Interviewer: The starting design is an 82-residue minibinder: MSAALRAFARLFRLLFVFLLGEIESLFPPRVEGNRLRFVVRYRDENGERRVAEAYVEVPEASDPSASPRSFVRQLREALRSI
Its target is an archaeal Roadblock/LAMTOR2 domain-containing protein: MNYMNNSNLGKIKEANQLLHELNQKANLDGIIFAYRDGGVIIKIIGDEFNSKNFTSMCASVLESAVGIGETMGNRKINKIITELAEKTIFIFECDNKTFLIMIVKKESNINLIFSKLQEYIQSLAKLY

Structure prediction before any mutation:
Amino acid sequence: MNYMNNSNLGKIKEANQLLHELNQKANLDGIIFAYRDGGVIIKIIGDEFNSKNFTSMCASVLESAVGIGETMGNRKINKIITELAEKTIFIFECDNKTFLIMIVKKESNINLIFSKLQEYIQSLAKLY
Amino acid sequence: MSAALRAFARLFRLLFVFLLGEIESLFPPRVEGNRLRFVVRYRDENGERRVAEAYVEVPEASDPSASPRSFVRQLREALRSI
């Protein structure tokens, strides 16, 4: 579902600024910000992960992980980390409507991600 | 619980196949510390055998009575039923 329209242009610009800052400061290979149904809001990625199917599949995996947490004493599971040979894919719940995918490489500042990510997520949640 | 874990494992298998192409095997999920870990073995584009993994970190509970150790214990018991 495409959520963009004229009334949302200010939110998109502000969210885009936040995500570009995070991408540059953490030295990521890219970021996707999307609705929980797989609808993309913002992409800052190269060609390798620029597939609609990738985002939708990440959304489905996140939804299933949330379900496991609910089954296991109603715990809030909101983070999935997939480590590949050269990259790591982080899938983070932002809120009940949106989530974030980050493409992390060996040169990325992982400490900055874990120390600052909640601030970025909270700012994004205020916008959406 | 074991049905929910099997569903999650199948979705992760699909994600790994999408990311890596063919995979050789998906190992049973395991609890490691405060993580639920999924491991897959595959061959890269050079034919070399490699391992990829994904995990779910248990968030620190906001309820003082719901400790990370209790959550890990519940996960381990659930995995025994698989």
């Amino acid at each position: 579902m495409n959520y963009m329209n004229n009334s949302n242009l200010g939110k998109i610009k502000e969210a885009n600024q936040l995500l570009h800052e995070l991408n540059q400061k953490a030295n990521l290979d890219g970021i996707i910000f999307a609705y929980r149904d797989g609808g993309v809001i913002i992409k800052i990625i190269g060609d390798e992960f620029n597939s609609k199917n990738f985002t939708s599949m990440c959304a489905s995996v996140l939804e299933s992980a949330v379900g496991i947490g609910e089954t296991m004493g109603n715990r809030k599971i909101n983070k999935i980390i997939t480590e590949l040979a050269e990259k790591t894919i982080f899938i983070f719940e932002c809120d009940n409507k949106t989530f974030l995918i980050m493409i992390v490489k060996k040169e990325s500042n992982i400490n900055l991600i874990f120390s600052k990510l909640q601030e970025y997520i909270q700012s994004l949640a205020k916008l959406y | 619980m074991s049905a929910a874990l099997r569903a999650f494992a199948r979705l992760f298998r699909l994600l790994f196949v999408f990311l890596l192409g063919e995979i050789e095997s998906l190992f049973p999920p395991r609890v490691e510390g405060n993580r639920l870990r999924f491991v897959v073995r595959y061959r890269d584009e050079n034919g070399e055998r490699r391992v990829a993994e994904a995990y779910v970190e248990v968030p620190e509970a906001s309820d003082p009575s719901a400790s990370p150790r209790s959550f890990v214990r519940q996960l381990r018991e659930a995995l025994r039923s698989i």
How does the binder sit?

Designer: Its first helix lays hydrophobic side chains across the target's Phe54, Met57, Val61 and Ile68. One binder strand pairs with the target's strand at Ile81 and Glu83, and a second helix touches the target's Met72. All structures and binding outcomes here are computed, not measured. Each variant mutates the best binder so far, called the reference.

Interviewer: How would leucine 5 to phenylalanine, with valine 56 to alanine, change engagement with the target?

Designer: It weakens predicted engagement. In the reference, Leu5 on the first helix touches the target's Ile68, and Val56 on the pairing strand touches the target's Ile77. The variant has no reliable placement. Crowding at 5 or a cavity at 56 could be responsible.

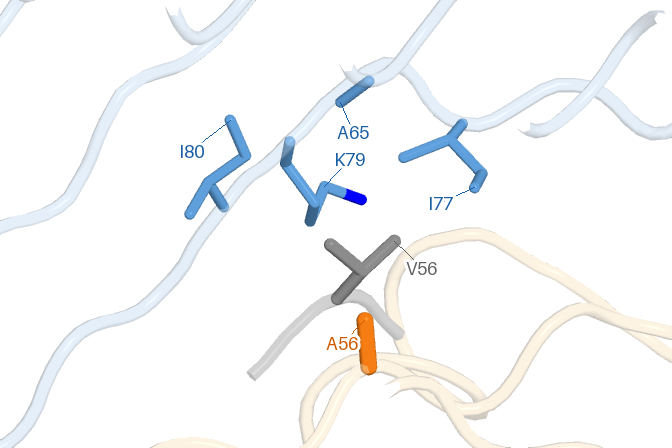
Valine 56 to alanine near the target's Ala65, Ile77 and Ile80, with the old side chain gray, the new one orange and target residues blue. These views use one predicted model apiece and draw its polar contacts as dashes; the text counts only contacts that most of the models share.

Interviewer: Does phenylalanine 18 to serine, with tyrosine 55 to proline, bind more tightly than the reference?

Designer: No, less tightly in the prediction, with an uncertain pose. Phe18 on the first helix covers the target's Asn53, Phe54 and Met57, while Tyr55 makes a backbone hydrogen bond with the target's Ile81. Serine offers little hydrophobic surface and proline lacks an amide hydrogen, so either could hurt.

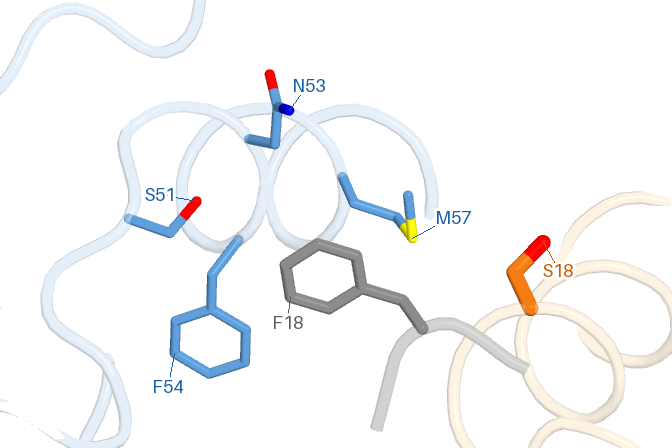
Phenylalanine 18 to serine, laid onto the reference pose, near the target's Asn53, Phe54 and Met57.

Interviewer: Summarise the consequence of phenylalanine 18 to serine alone.

Designer: Reduced predicted binding, again without a dependable pose. This mutation is harmful even without the proline, probably because a small polar group cannot replace the ring against the target's Phe54 and Met57.

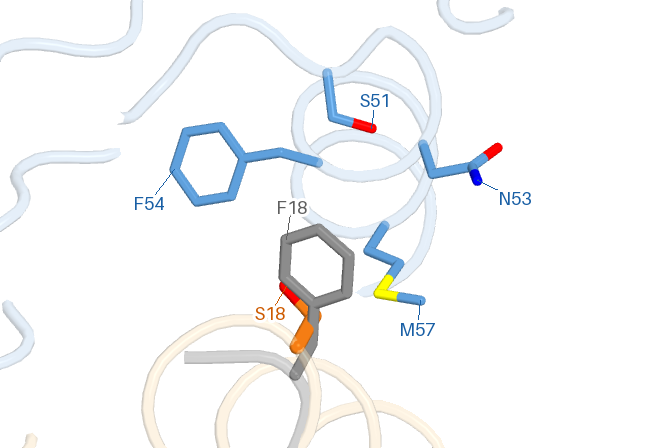
Phenylalanine 18 to serine beside the target's Asn53, Phe54 and Met57.

Interviewer: Does valine 58 to isoleucine weaken or strengthen binding?

Designer: It strengthens predicted binding and becomes the reference. Either side chain at this strand position only grazes the target's Arg75. Elsewhere, the binder's Leu19 gains contact with the target's Leu84, but the local contacts don't explain the improvement.

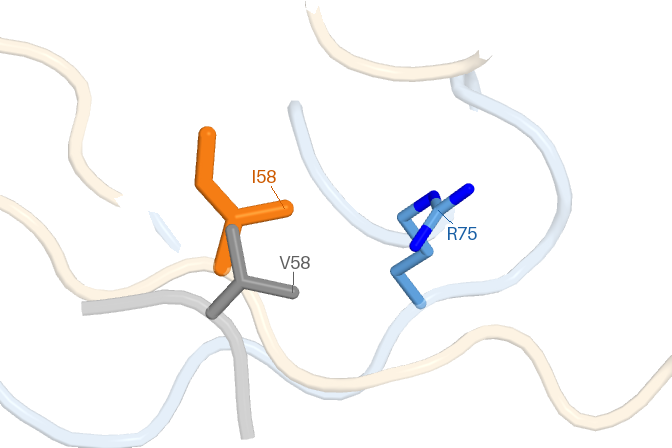
Valine 58 to isoleucine beside the target's Arg75.

Interviewer: True or false: glycine 21 to leucine binds less tightly than the reference.

Designer: True, far less tightly in the model, which finds no convincing pose. Gly21 lies in the loop after the first helix and has no consistent target contact. Perhaps that turn needs backbone angles that glycine adopts more easily than leucine.

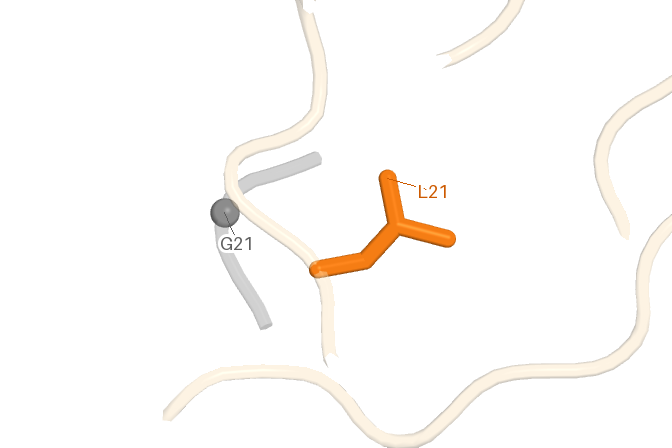
Glycine 21 to leucine, laid onto the reference pose, with no target residue close enough to draw.

Interviewer: How would phenylalanine 8 to tyrosine change engagement?

Designer: It greatly weakens predicted engagement. Phe8 on the first helix rests against the target's Ser64, Ala65 and Ile68, whereas the variant has no settled position. The added hydroxyl may not fit this close, largely nonpolar patch.

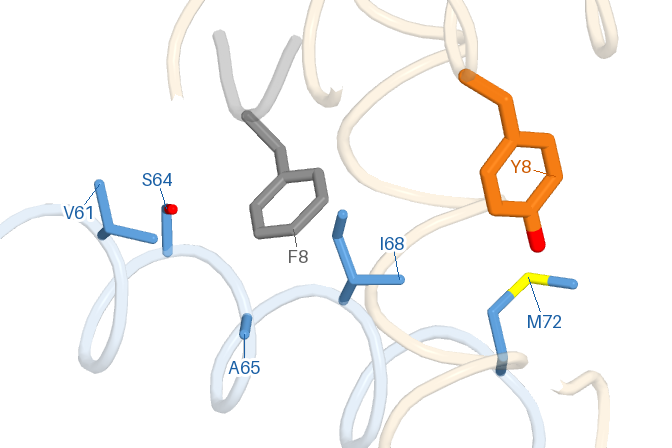
Phenylalanine 8 to tyrosine, laid onto the reference pose, near the target's Ser64, Ala65 and Ile68.

Interviewer: Does phenylalanine 12 to tyrosine bind more tightly than the reference?

Designer: No, it is predicted to bind less tightly, and its placement is unclear. One helical turn along, Phe12 meets the target's Val61 and Ile80. Those side chains offer no hydrogen-bond partner, so burying a hydroxyl there is probably costly.

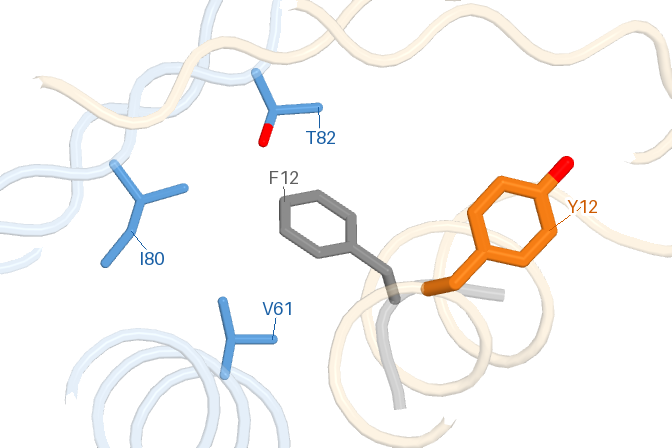
Phenylalanine 12 to tyrosine near the target's Val61, Ile80 and Thr82.

Interviewer: Summarise the consequence of phenylalanine 12 to valine with tyrosine 55 to proline.

Designer: Sharply reduced predicted binding, with no trustworthy pose. Valine may be too short to reach the target's Val61 and Ile80, and proline may disrupt pairing with the target's Ile81. Their shares can't be separated.

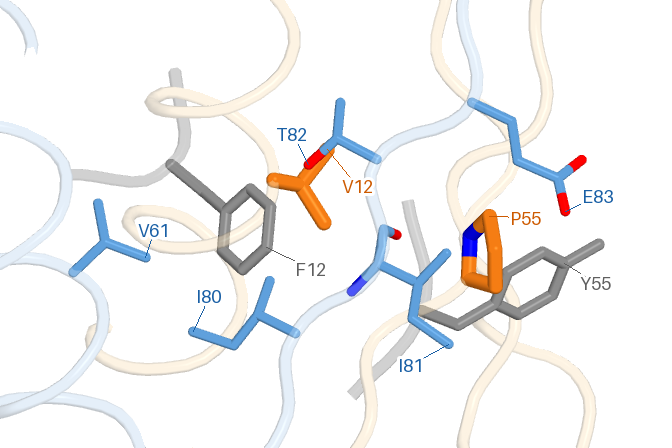
Phenylalanine 12 to valine and tyrosine 55 to proline, laid onto the reference pose, near the target's Val61, Ile80, Ile81 and Glu83.

Interviewer: Does phenylalanine 8 to tryptophan weaken or strengthen binding?

Designer: It weakens predicted binding severely, leaving the pose unresolved. Both tyrosine and tryptophan exceed phenylalanine in size, which suggests limited room against the target's Ser64, Ala65 and Ile68.

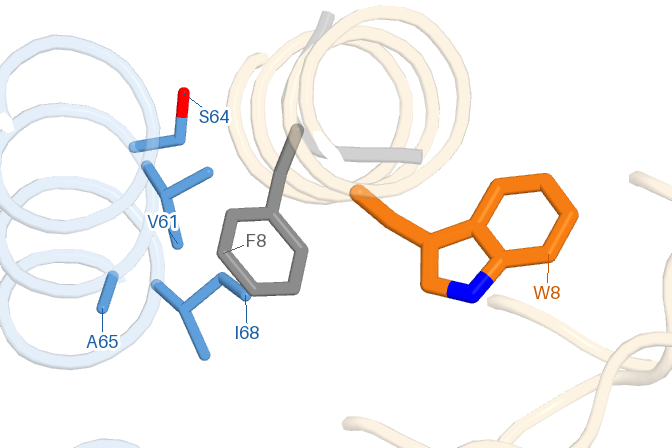
Phenylalanine 8 to tryptophan near the target's Ser64, Ala65 and Ile68.

Interviewer: True or false: glutamate 53 to alanine, with proline 59 to isoleucine, binds less tightly than the reference.

Designer: False; it is predicted to bind far more tightly, and both mutations are kept. On the pairing strand, Ala53 retains the backbone hydrogen bond with the target's Glu83 while removing a neighbouring negative charge. Just past the strand, Pro59 has a backbone hydrogen bond to the target's Arg75. Ile59 instead pairs with the target's Lys76 backbone, still touches Ile77 and also reaches Asn78. Less repulsion and longer strand pairing could both contribute.

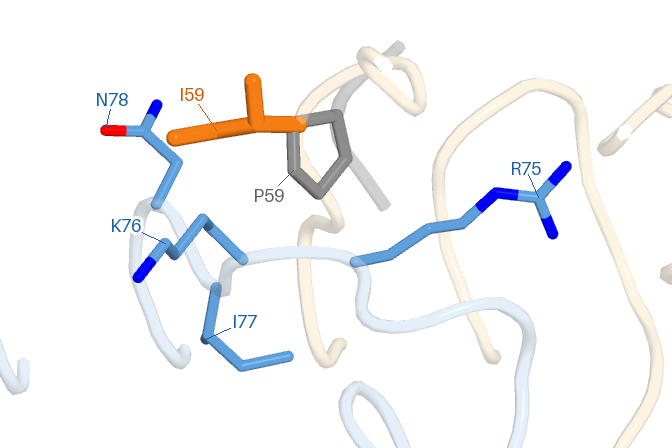
Proline 59 to isoleucine beside the target's Arg75, Lys76, Ile77 and Asn78.

Interviewer: How would alanine 52 to asparagine, with valine 56 to phenylalanine, change engagement?

Designer: It greatly weakens predicted engagement, and no firm pose emerges. On the strand, Ala52 only brushes the target's Glu83 and Leu84, while Val56 fits against the target's Ala65 and Ile77. A ring might overfill that space, though the polar asparagine could also matter.

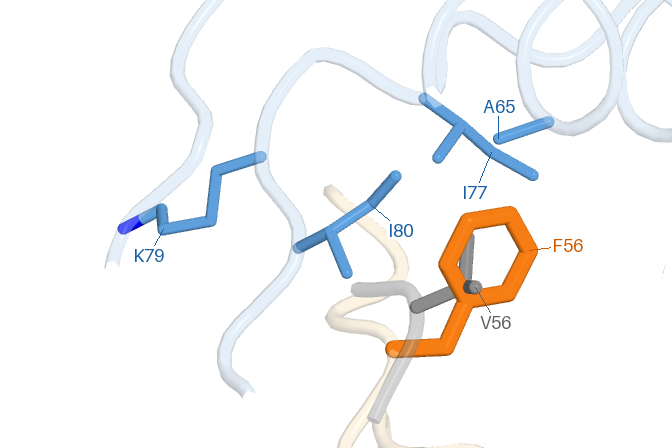
Valine 56 to phenylalanine near the target's Ala65, Ile77 and Ile80.

Interviewer: Does glutamate 57 to glutamine, with phenylalanine 71 to arginine, bind more tightly than the reference?

Designer: No, about as tightly in the prediction, so the reference stays. Gln57 preserves backbone pairing with the target's Asn78 and Lys79, trading the Lys79 salt bridge for a hydrogen bond. On the second helix, Arg71 loses phenylalanine's contacts with the target's Met72 and Arg75. The binder's Leu36 and Leu79 now reach Met72, perhaps compensating.

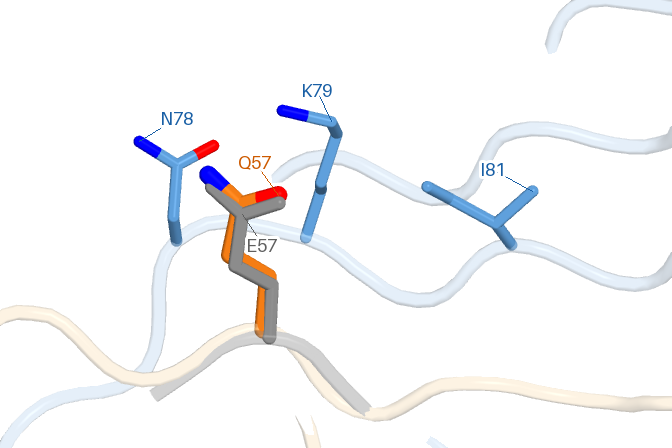
Glutamate 57 to glutamine beside the target's Asn78, Lys79 and Ile81.

Interviewer: Summarise the consequence of tyrosine 55 to lysine with isoleucine 59 to proline.

Designer: Greatly reduced predicted binding, with an unreliable pose. Lysine removes the ring lying against the target's Ile81 and Glu83, and restoring proline probably undoes the pairing with the target's Lys76. Either could account for the loss.

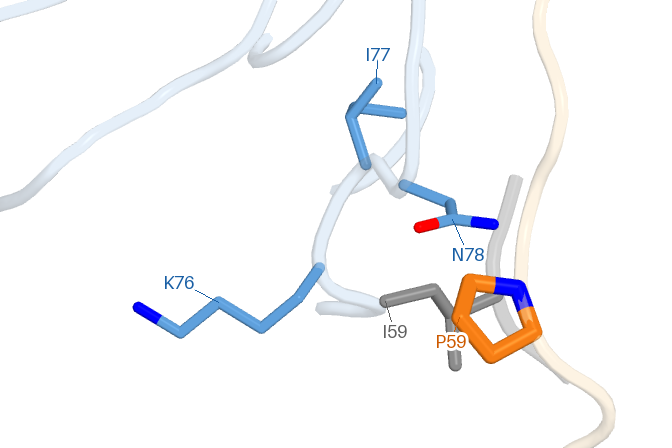
Isoleucine 59 to proline beside the target's Lys76, Ile77 and Asn78.

Interviewer: Does valine 56 to tyrosine weaken or strengthen binding?

Designer: It weakens predicted binding substantially. Tyr56 keeps the target's Ala65 and Ile77 and adds Ile80. However, the binder's Ala4, Phe8 and Phe12 lose contact with the target's Ile68, Val61 and Ile80, respectively. The ring seems to gain its contact at the first helix's expense.

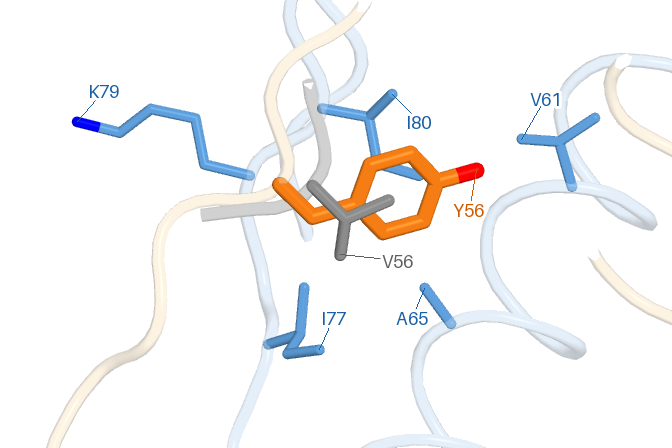
Valine 56 to tyrosine among the target's Val61, Ala65, Ile77 and Ile80.

Interviewer: True or false: leucine 36 to tyrosine, with alanine 54 to lysine, binds less tightly than the reference.

Designer: True, far less tightly as modelled, with no clear placement. Leu36, on another binder strand, touches the target's Ile68, and Ala54 on the pairing strand touches the target's Thr82. A buried hydroxyl or a long, charged lysine could be the obstacle.

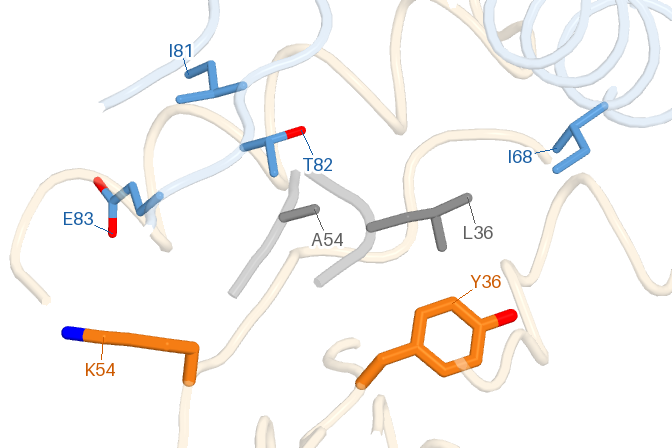
Leucine 36 to tyrosine and alanine 54 to lysine, laid onto the reference pose, near the target's Ile68 and Thr82.

Interviewer: How would alanine 61 to glycine change engagement?

Designer: It strengthens predicted engagement and becomes the reference. In this loop, alanine skims the target's Arg75, while glycine makes no consistent contact. Other contacts shift, with the binder's Leu36 reaching the target's Met72 and the binder's Leu75 replacing Phe71 against Arg75. A more flexible loop may help, but the contacts don't settle why.

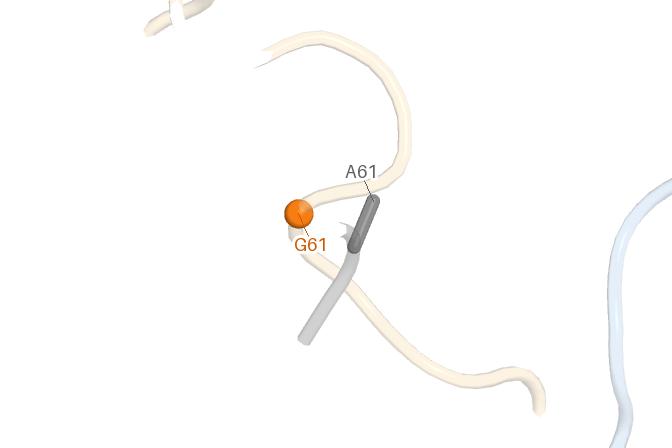
Alanine 61 to glycine, with the old binder laid onto the new pose and no target residue close enough to draw.

Interviewer: Does leucine 36 to phenylalanine, with alanine 78 to serine, bind more tightly than the reference?

Designer: No, predicted binding is about equal, and neither mutation is kept. Phe36 retains the target's Met72 and adds Ile68. On the second helix, Ser78 touches Met72 as alanine does. A nonpolar ring appears tolerable at 36, though the pair brings no net gain.

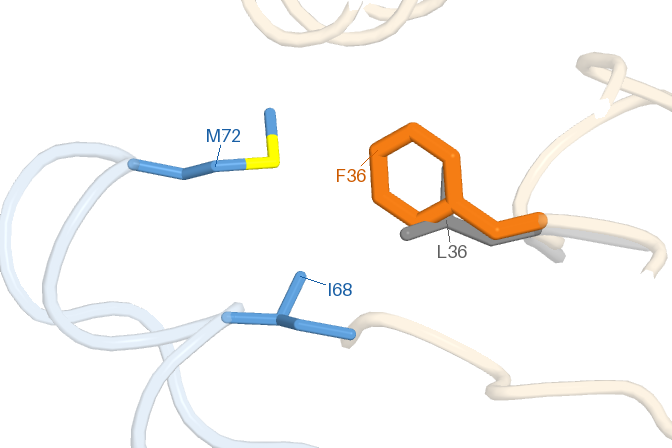
Leucine 36 to phenylalanine near the target's Ile68 and Met72.

Interviewer: Summarise the consequence of phenylalanine 8 to isoleucine with alanine 66 to tyrosine.

Designer: Enhanced predicted binding, so both are kept. Ile8 gives up the target's Val61 but retains Ser64, Ala65 and Ile68, consistent with a site that accepts compact hydrophobic groups. Loop residue Ala66 has no regular target contact, whereas Tyr66 lies against the target's Arg75, a side chain that often pairs well with rings. Neither mutation can take sole credit.

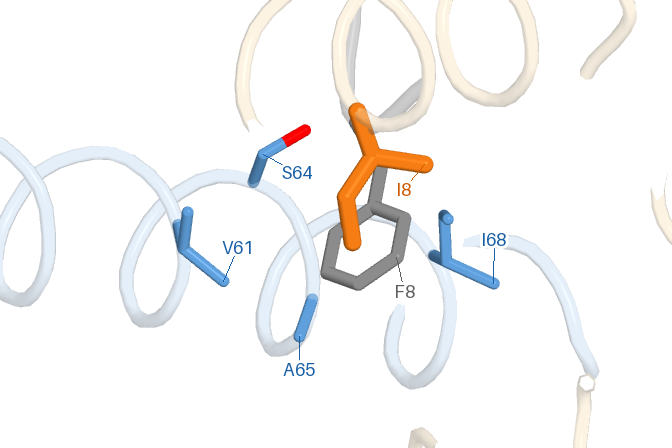
Phenylalanine 8 to isoleucine near the target's Val61, Ser64, Ala65 and Ile68.

Interviewer: Which design is best overall?

Designer: That variant, which carries Ile8, Ala53, Ile58, Ile59, Gly61 and Tyr66. It has a confidently modelled interface and far better predicted binding than the start. Its sequence is: MSAALRAIARLFRLLFVFLLGEIESLFPPRVEGNRLRFVVRYRDENGERRVAAAYVEIIEGSDPSYSPRSFVRQLREALRSI

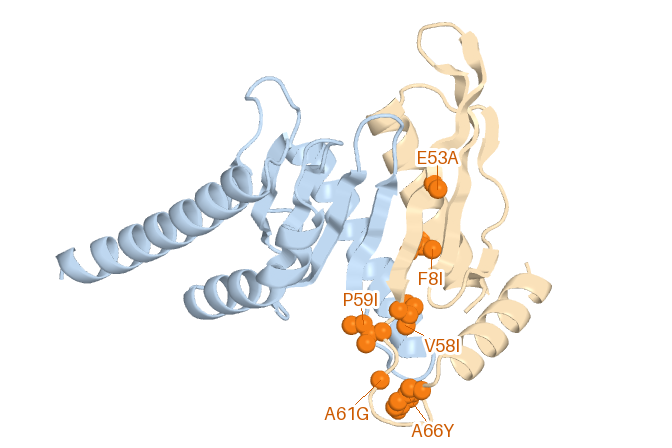
The whole final complex, with the target pale blue, the binder pale orange and side chains that differ from the start as orange spheres.

Interviewer: What does this target want from a binder?

Designer: The predictions favor a hydrophobic helix beside a well-paired strand. On the helix, they favor isoleucine or phenylalanine at 8 against the target's Ala65 and Ile68, Phe12 against the target's Val61 and Ile80, and Phe18 against the target's Phe54 and Met57.

Along the strand, they favor backbone hydrogen bonds from binder positions 53, 55, 57 and 59, spanning the target's Glu83 to Lys76. The best design has an uncharged residue at 53, tyrosine at 55, a compact valine at 56 and isoleucine at 58 and 59. Glycine is preferred at loop positions 21 and 61, and a ring at 66 may help.

They disfavor larger rings at 8, tyrosine at 12 or 56, and serine at 18. From paired mutations, and so less certainly, they also argue against proline at 55 or 59, lysine at 54, and a negative charge facing the target's Glu83.